The target is a protein of the OsmC/Ohr family from Bacilli. Its binding site runs from a helical surface, across a loop, to neighbouring strands.

Target sequence: MVKHIFNSKITWPGGRDAVGDIQTGVLQEKISIPASMDGPGLGTNPDEMLLGAASTCYTITLAALLERNQIDAVTFHVDSEATVSVEKGVFKYEKIIHSVYLKVAKGTDLEKTRRLALYAENSCMISRALQGNVVIEMKLKLEVE

The starting design is a helical minibinder of 63 residues: GLEEIAAKIREKYELAAAIERQIAEADPNDDDRLMDLYEEAGKTYHAIVVLKREYEEEARRLQ

Computed backbone of the complex, before any changes:
């Protein structure tokens, strides 16, 4: 069994309304509580960072599956949306939706492409870490060149 | 009631554990089997999230 270790450092200069700094690998940004949650709204925040991790994991997983199955994706985007709820001061990460657009070469097996898009969602590491706690959905728009 | 929803949640977690064992035991080269198993797991985990929300809604209604 091989284990990989990743590290993160945050510098936080005050209380709730402060603007801090995060460094995780080469990712370096300001962080603060979102404006929609009555914070400064500067830089990024944990809601966006978790969404970014999920969408990155999904996208890389699908890209690798398409390549392994010799599917030529002429155009490939993933737009993702997260829903966070608050009730009596308790925040809950409710849902992530990955909206996938694929344009593939003529002659591509479209049913297999649909299966792979779903398999990417069900199998990618971050989605699996969230399963049972967050609703994760995938929507696919599939076109032929 | 709450106990009925909790029992359904426990049942779904048992099903998820069974599916996870099948994934672990599956031939790693059997792509079709793995895709089906991961889809079953995904559906099971989705049902768990829905049931947890039902539990929370029912608990609030009883307050």
């Amino acid at each position: 069994m091989v284990k990989h270790i990743f590290n993160s450092k945050i510098t936080w200069p005050g209380g709730r309304d402060a603007v801090g700094d995060i460094q995780t690998g080469v990712l370096q940004e300001k962080i603060s509580i979102p404006a929609s949650m009555d914070g400064p709204g500067l830089g990024t925040n944990p809601d966006e960072m978790l969404l970014g991790a999920a969408s990155t994991c999904y996208t890389i997983t699908l890209a690798a599956l398409l390549e392994r199955n010799q599917i030529d994706a002429v155009t490939f985007h993933v737009d993702s949306e997260a829903t966070v709820s608050v009730e009596k001061g308790v925040f809950k990460y409710e849902k992530i939706i990955h909206s996938v657009y694929l344009k593939v070469a003529k002659g591509t097996d479209l049913e297999k492409t649909r299966r792979l898009a779903l398999y990417a969602e069900n199998s990618c590491m971050i989605s699996r870490a969230l399963q049972g706690n967050v609703v994760i959905e995938m929507k696919l728009k599939l076109e032929v060149e | 009631g709450l106990e009925e929803i909790a029992a359904k949640i426990r049942e779904k977690y048992e099903l998820a554990a069974a599916i996870e064992r099948q994934i672990a035991e599956a031939d790693p080269n059997d792509d079709d089997r793995l895709m089906d198993l991961y889809e079953e797991a995904g559906k099971t985990y989705h049902a768990i999230v829905v049931l947890k929300r039902e539990y929370e809604e029912e608990a609030r209604r009883l307050q």

The binder's second helix supplies most of the interface. At one end, its D32 and D36 pair with target R115, while its M35, Y38 and E39 lie against the target surface around L118 and Y119. Further along, binder Y45, V49 and K52 meet the target's Q131–V134 loop, and binder R53, E56 and R60 form salt bridges to the strands. From the first helix, binder E20 reaches target R128.

All structures and changes in binding described here are computed, not measured. Each variant is made from the working design, the best so far, and compared with it.

The A18S/L34K change is predicted to help binding, and this variant becomes the working design. Binder position 18 has no lasting contact with the target as either alanine or serine. Binder L34 only grazes target Y119, and the lysine replacing it sits near the similarly charged target R68. These contacts do not explain the gain.

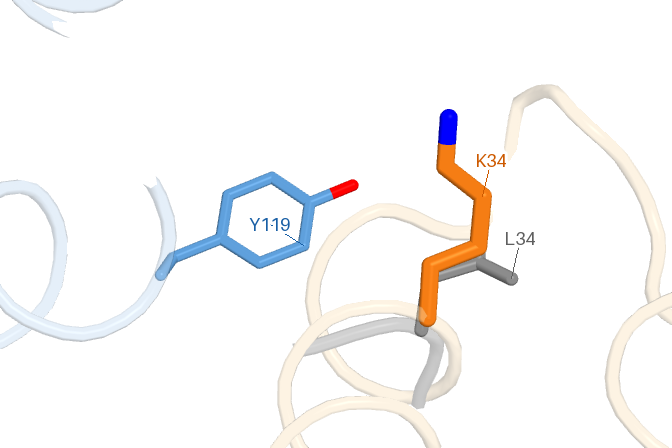
Binder substitution L34K beside target Y119, with the old side chain in gray, the new one in orange and the target residue in blue. Each close-up shows one of several predicted models, with close polar atoms joined by dashes; the text follows the consensus of the predictions, so the two can differ.

With E39N/Y45L, the binder's predicted hold is looser, and the variant is set aside. Binder N39 stays against target L118 and adds a hydrogen bond to target N122, while L45 meets target Q131 and G132 as the tyrosine does. Elsewhere, binder H46 gains contact with target V135 and E137, but binder K52 loses its hydrogen bond to target N133. The smaller leucine may cover the loop less well, although neither substitution is tested alone.

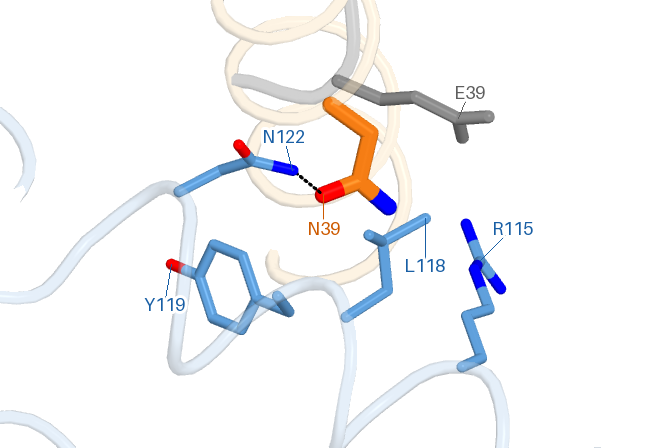
Binder substitution E39N with target R115, L118, Y119 and N122.

The Y38F/R60I variant's modelled engagement likely remains steady, so the working design stands. Binder F38 keeps the tyrosine's contacts with target Y119, N122, S123 and R128, suggesting that the ring matters more than its hydroxyl. Binder I60 gives up the salt bridge to target E87 at no evident net cost.

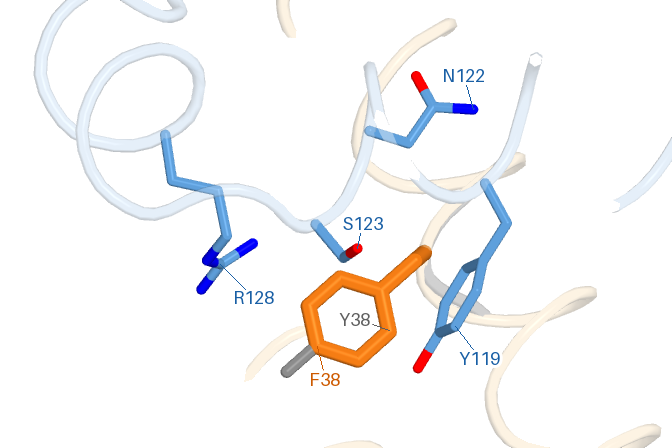
Binder substitution Y38F with target Y119, N122, S123 and R128.

For Y45F/V49L, the prediction is much worse binding, and the variant is dropped. In the working design, binder Y45 rests on target Q131 and G132, and binder V49 on target G132, N133 and V135. The variant cannot be placed reliably, so its contacts are unknown. Both substitutions look conservative, but a lost hydroxyl or a longer side chain could spoil a close fit to the loop.

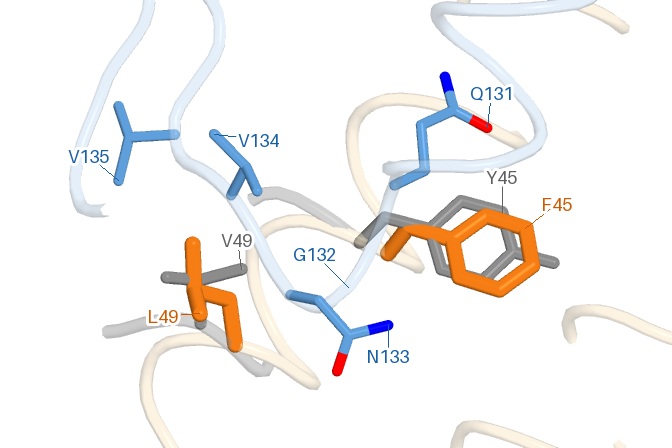
Binder substitutions Y45F/V49L with target residues Q131 through V135.

The Y38E/I48T change is expected to hurt binding badly and is not kept. No dependable bound arrangement emerges. Binder I48 only brushes target G132, whereas binder Y38 lies across the helical part of the site. Exchanging that broad ring for a carboxylate is the likelier cause, though the threonine may contribute.

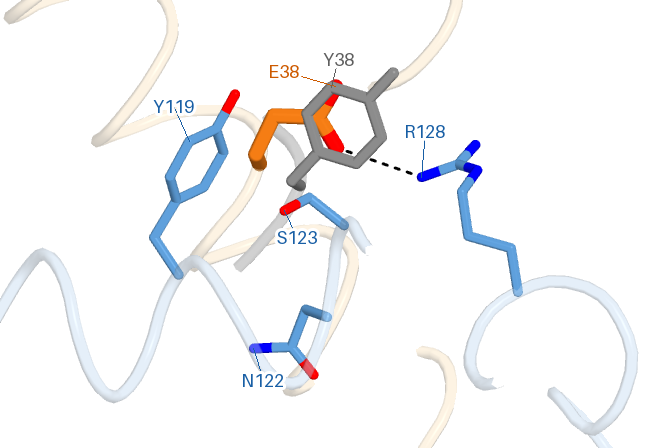
Binder substitution Y38E with target Y119, N122, S123 and R128.

With D31W/K34F, the computed hold is far looser, and the working design stays. Binder D31 forms a salt bridge with target R68, which tryptophan replaces with packing against target R68 and Y119. Binder F34 hardly reaches that tyrosine, and binder D32 loses a backbone hydrogen bond to target R115. The added aromatic surface apparently cannot repay the lost polar interactions.

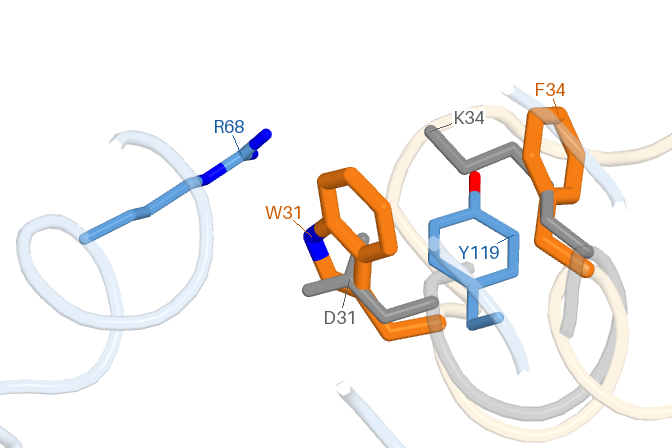
Binder substitutions D31W/K34F with target R68 and Y119.

The E20I/Y38F variant's engagement is predicted to fade sharply, and it is discarded. Its position on the target is uncertain, but isoleucine cannot reproduce the salt bridge from binder E20 to target R128. Since Y38F is tolerated alongside R60I, suspicion falls mainly on the loss of the glutamate.

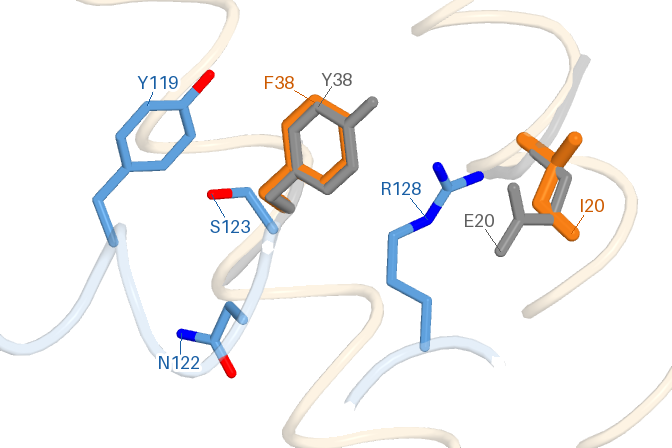
Binder substitutions E20I/Y38F with target Y119, N122, S123 and R128.

For M35D/Y38E, modelled binding is much worse, and neither substitution is retained. In the working design, binder M35 lies against target R115, L116 and Y119, beside the patch covered by binder Y38. The variant has no well-defined placement. Acids might seem suited to a surface bearing arginines, but carboxylates are costly to strip of water and probably cannot replace this packing.

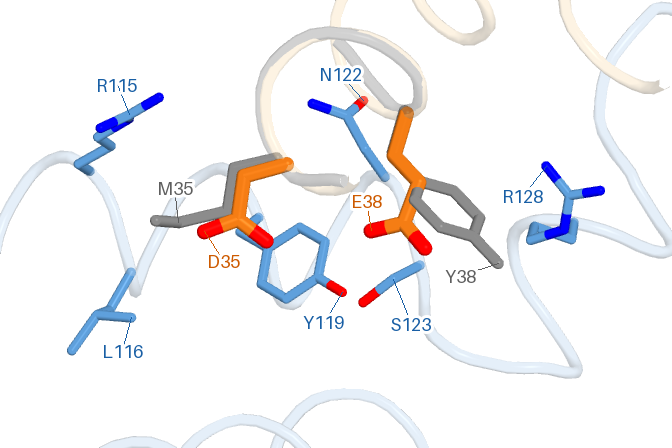
Binder substitutions M35D/Y38E, with the variant laid onto the earlier design's pose, beside target R115, L116, Y119, N122, S123 and R128.

The R53W change is predicted to help, and it joins the working design. Binder R53 makes a salt bridge and a backbone hydrogen bond with target E94, but also lies near the positive target K92. Tryptophan rests against target E94 and V135 without that repulsion. Meanwhile, binder H46 gains contact with target V135 and a hydrogen bond to target E137, and binder K52 loses its bond to target N133. The same shifts accompany the unfavorable E39N/Y45L, so the gain more plausibly comes from the ring's packing and the relief of charge.

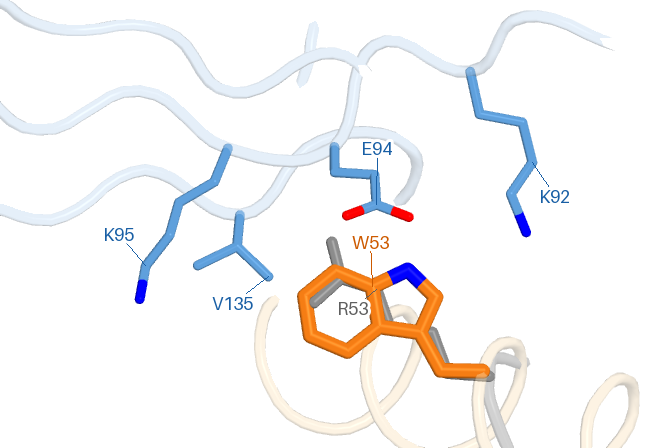
Binder substitution R53W with target K92, E94, K95 and V135.

With E39I/H46N, the predicted hold is tighter, and both substitutions are carried forward. Binder I39 reaches target Y119 as well as L118, offering them a nonpolar partner in place of an acid. Binder N46 stays against target V135 but trades the histidine's hydrogen bond with target E137 for one to the backbone of target I136. An amide suits an accessible strand backbone, though either substitution could account for the gain.

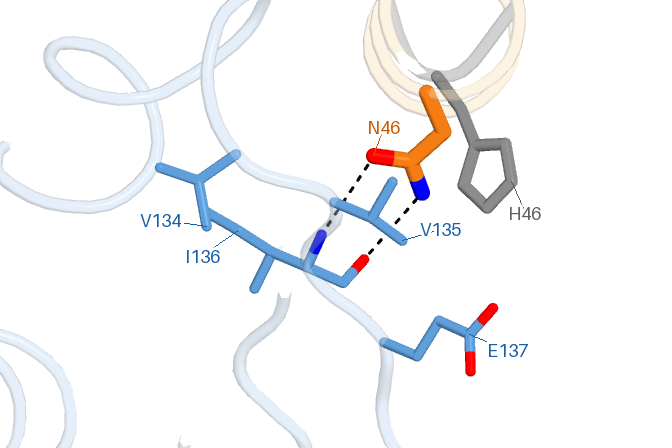
Binder substitution H46N with target V134, V135, I136 and E137.

The A41Q/V49W variant's computed engagement falls steeply, and it is set aside. Binder A41 only skims target R128, while binder V49 nestles against target G132 through V135. No trustworthy complex is obtained. Tryptophan is probably too large for the valine's place, a reading consistent with Y45F/V49L, although neither variant isolates position 49.

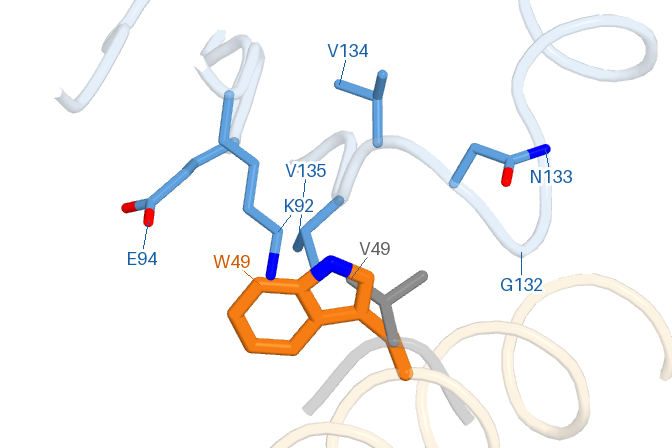
Binder substitution V49W with target K92, E94 and G132 through V135.

For Y38K, the prediction is far worse binding, so tyrosine stays. Of the ring's contacts with target Y119, N122, S123 and R128, lysine preserves packing only with Y119, and it brings a positive charge close to R128. This single substitution shows the importance of binder position 38 directly. Together with the phenylalanine and glutamate variants, it suggests a need for an aromatic ring rather than a charge of either sign.

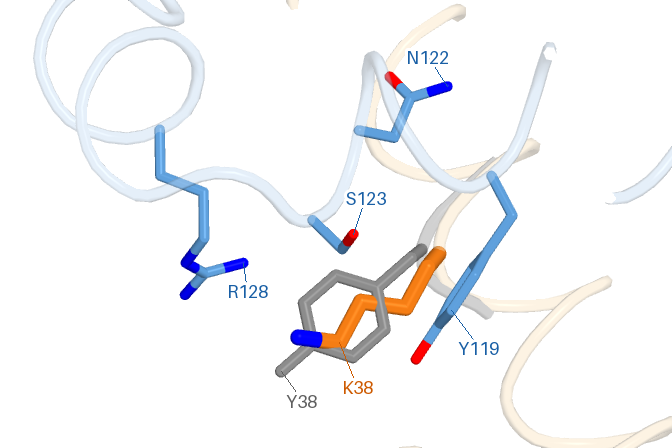
Binder substitution Y38K with target Y119, N122, S123 and R128.

The E20N/K34L change is expected to hurt binding and is not adopted. Binder position 34 has only glancing contact with target Y119 as either lysine or leucine. Binder N20, however, loses the salt bridge to target R128 and finds no stable replacement. As with E20I, the missing negative charge is a reasonable explanation, although this variant also reverses the earlier L34K.

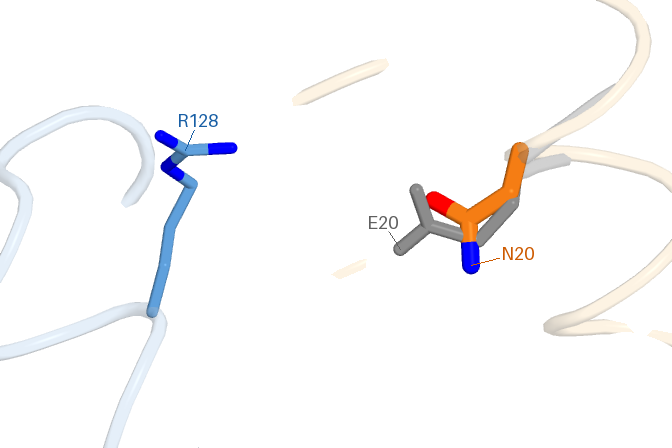
Binder substitution E20N with target R128.

With N46E/K52R, the modelled hold is looser, leaving the working design unchanged. Binder R52 keeps the lysine's hydrogen bond to the backbone of target G132. Binder E46 still meets target V135, but loses the bond to target I136 and approaches the negative target E137, which probably explains much of the decline. Packing also lapses between binder D32 and target R115, and between binder V49 and target V134.

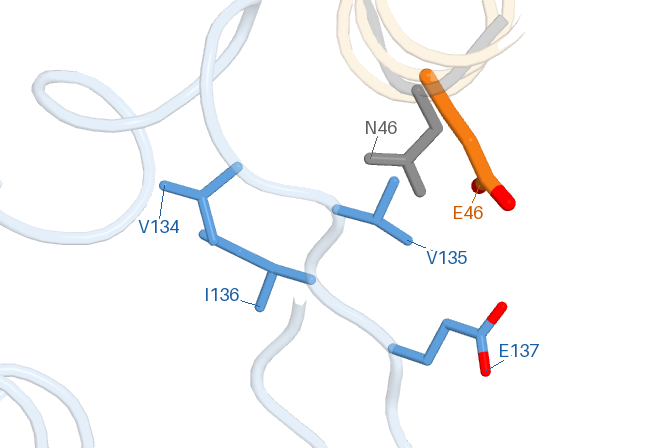
Binder substitution N46E with target V134, V135, I136 and E137.

The D32V/M35S variant's predicted engagement fades, and it is dropped. Binder D32 holds target R115 through a salt bridge, packing and a backbone hydrogen bond, all of which valine loses. Binder S35 still touches target Y119 and forms a hydrogen bond with target R115 in place of the methionine's packing. That new bond seems insufficient compensation.

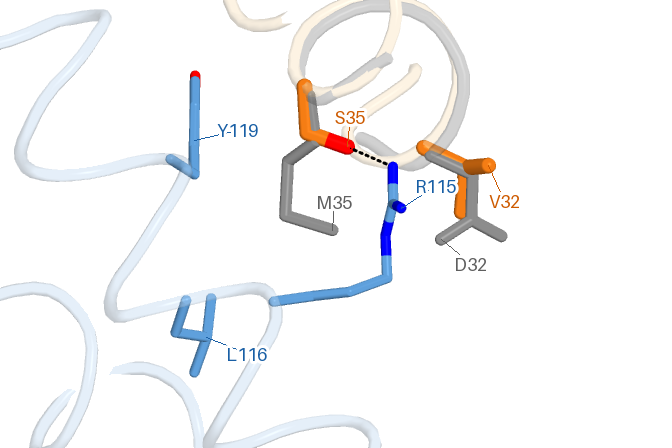
Binder substitutions D32V/M35S with target R115, L116 and Y119.

For N46R, computed binding is worse, so asparagine remains. The arginine keeps contact with target V135 and gains a salt bridge to target E121, but forfeits the backbone hydrogen bond to target I136. Binder D32 also ceases to pack against target R115. A short amide bonded to the strand appears more useful here than a charge pair made by a long, flexible side chain.

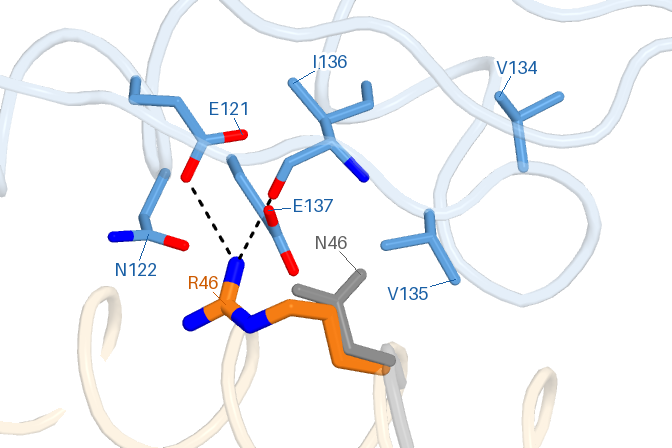
Binder substitution N46R with target E121, N122 and V134 through E137.

The A41D/R60E change is predicted to hurt greatly and is rejected. Binder D41 forms a salt bridge with target R128, which alanine scarcely reaches, but binder E20 loses its own bridge to that arginine. At binder position 60, a bridge to target E87 gives way to one with target K88. The new pairs thus replace existing ones, and the acids may compete for target R128, but the contacts do not fully explain so large a loss.

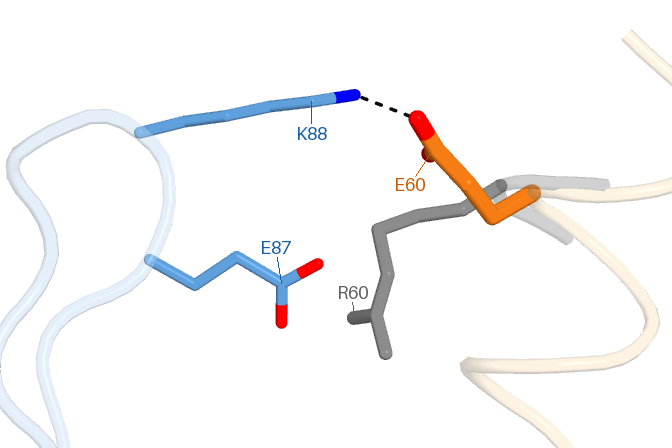
Binder substitution R60E with target E87 and K88.

With K34R/K52M, the expected hold is neither appreciably tighter nor looser, and the working design is retained. Binder R34 remains positive and only marginally in touch with target Y119. Binder M52 loses the hydrogen bond to the backbone of target G132, suggesting that this bond contributes little, unless the arginine offsets its loss.

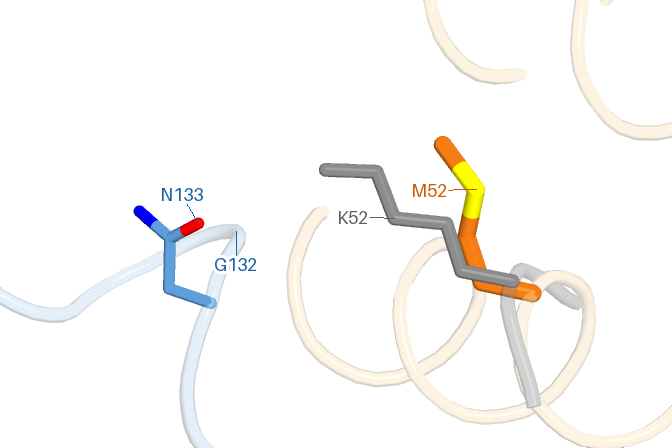
Binder substitution K52M with target G132 and N133.

The Y45L/N46L variant's modelled engagement fades severely, and it is not kept. Its bound position is unresolved. Leucine at binder position 46 cannot make the side-chain hydrogen bond to the backbone of target I136, and leucine at 45 removes the ring lying over target Q131 and G132. Earlier variants with either loss also fare poorly, so the two effects may combine.

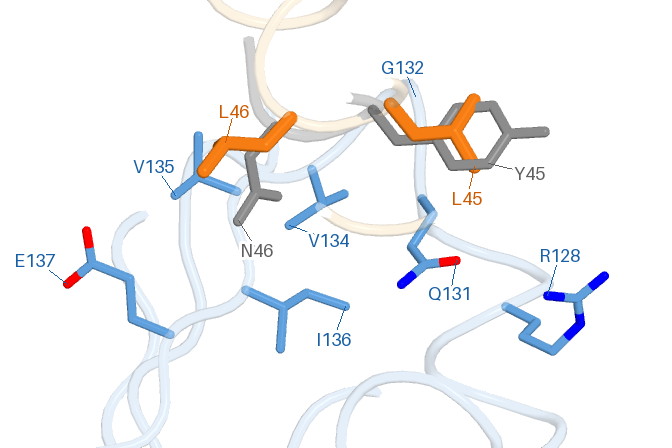
Binder substitutions Y45L/N46L with target R128, Q131, G132 and V134 through E137.

The best design overall carries A18S/L34K/E39I/H46N/R53W. It is predicted to bind far better than the starting design, and its interface is modelled with confidence.

Final sequence: GLEEIAAKIREKYELAASIERQIAEADPNDDDRKMDLYIEAGKTYNAIVVLKWEYEEEARRLQ

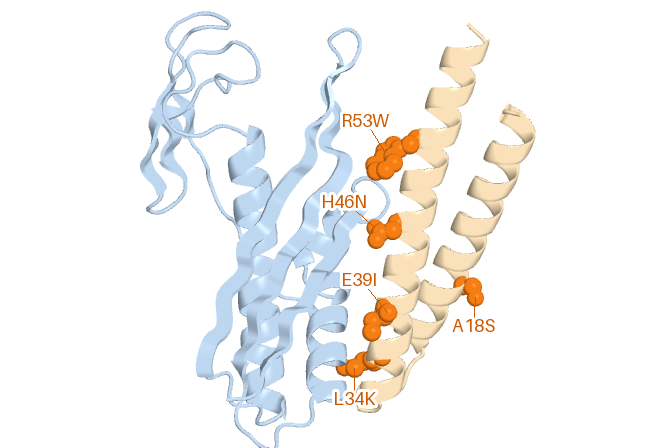
The whole final complex, with the target in pale blue, the binder in pale orange and the side chains that differ from the start as orange spheres.

On the helical part of this target, the predictions favor nonpolar packing flanked by acids. The clearest preference is for an aromatic ring at binder position 38, against target Y119, N122, S123 and R128. Binder M35 and I39 extend that packing, while binder E20 pairs with target R128 and binder D32 and D36 with target R115. Along the loop and strands, the favored binder has tyrosine at 45, a compact valine at 49, asparagine at 46 to bond with the backbone of target I136, and tryptophan at 53 against target E94 and V135. Single substitutions support the choices at 38, 46 and 53. The others rest on paired substitutions or, for D36, on contacts alone.

Binder positions 52 and 60 appear more tolerant of losing their polar contacts. The predictions disfavor a charge at binder position 38 or 46, extra bulk at 49, and removal of the acids at 20, 31 or 32. They also caution against gaining a new salt bridge at the expense of an interaction already in place.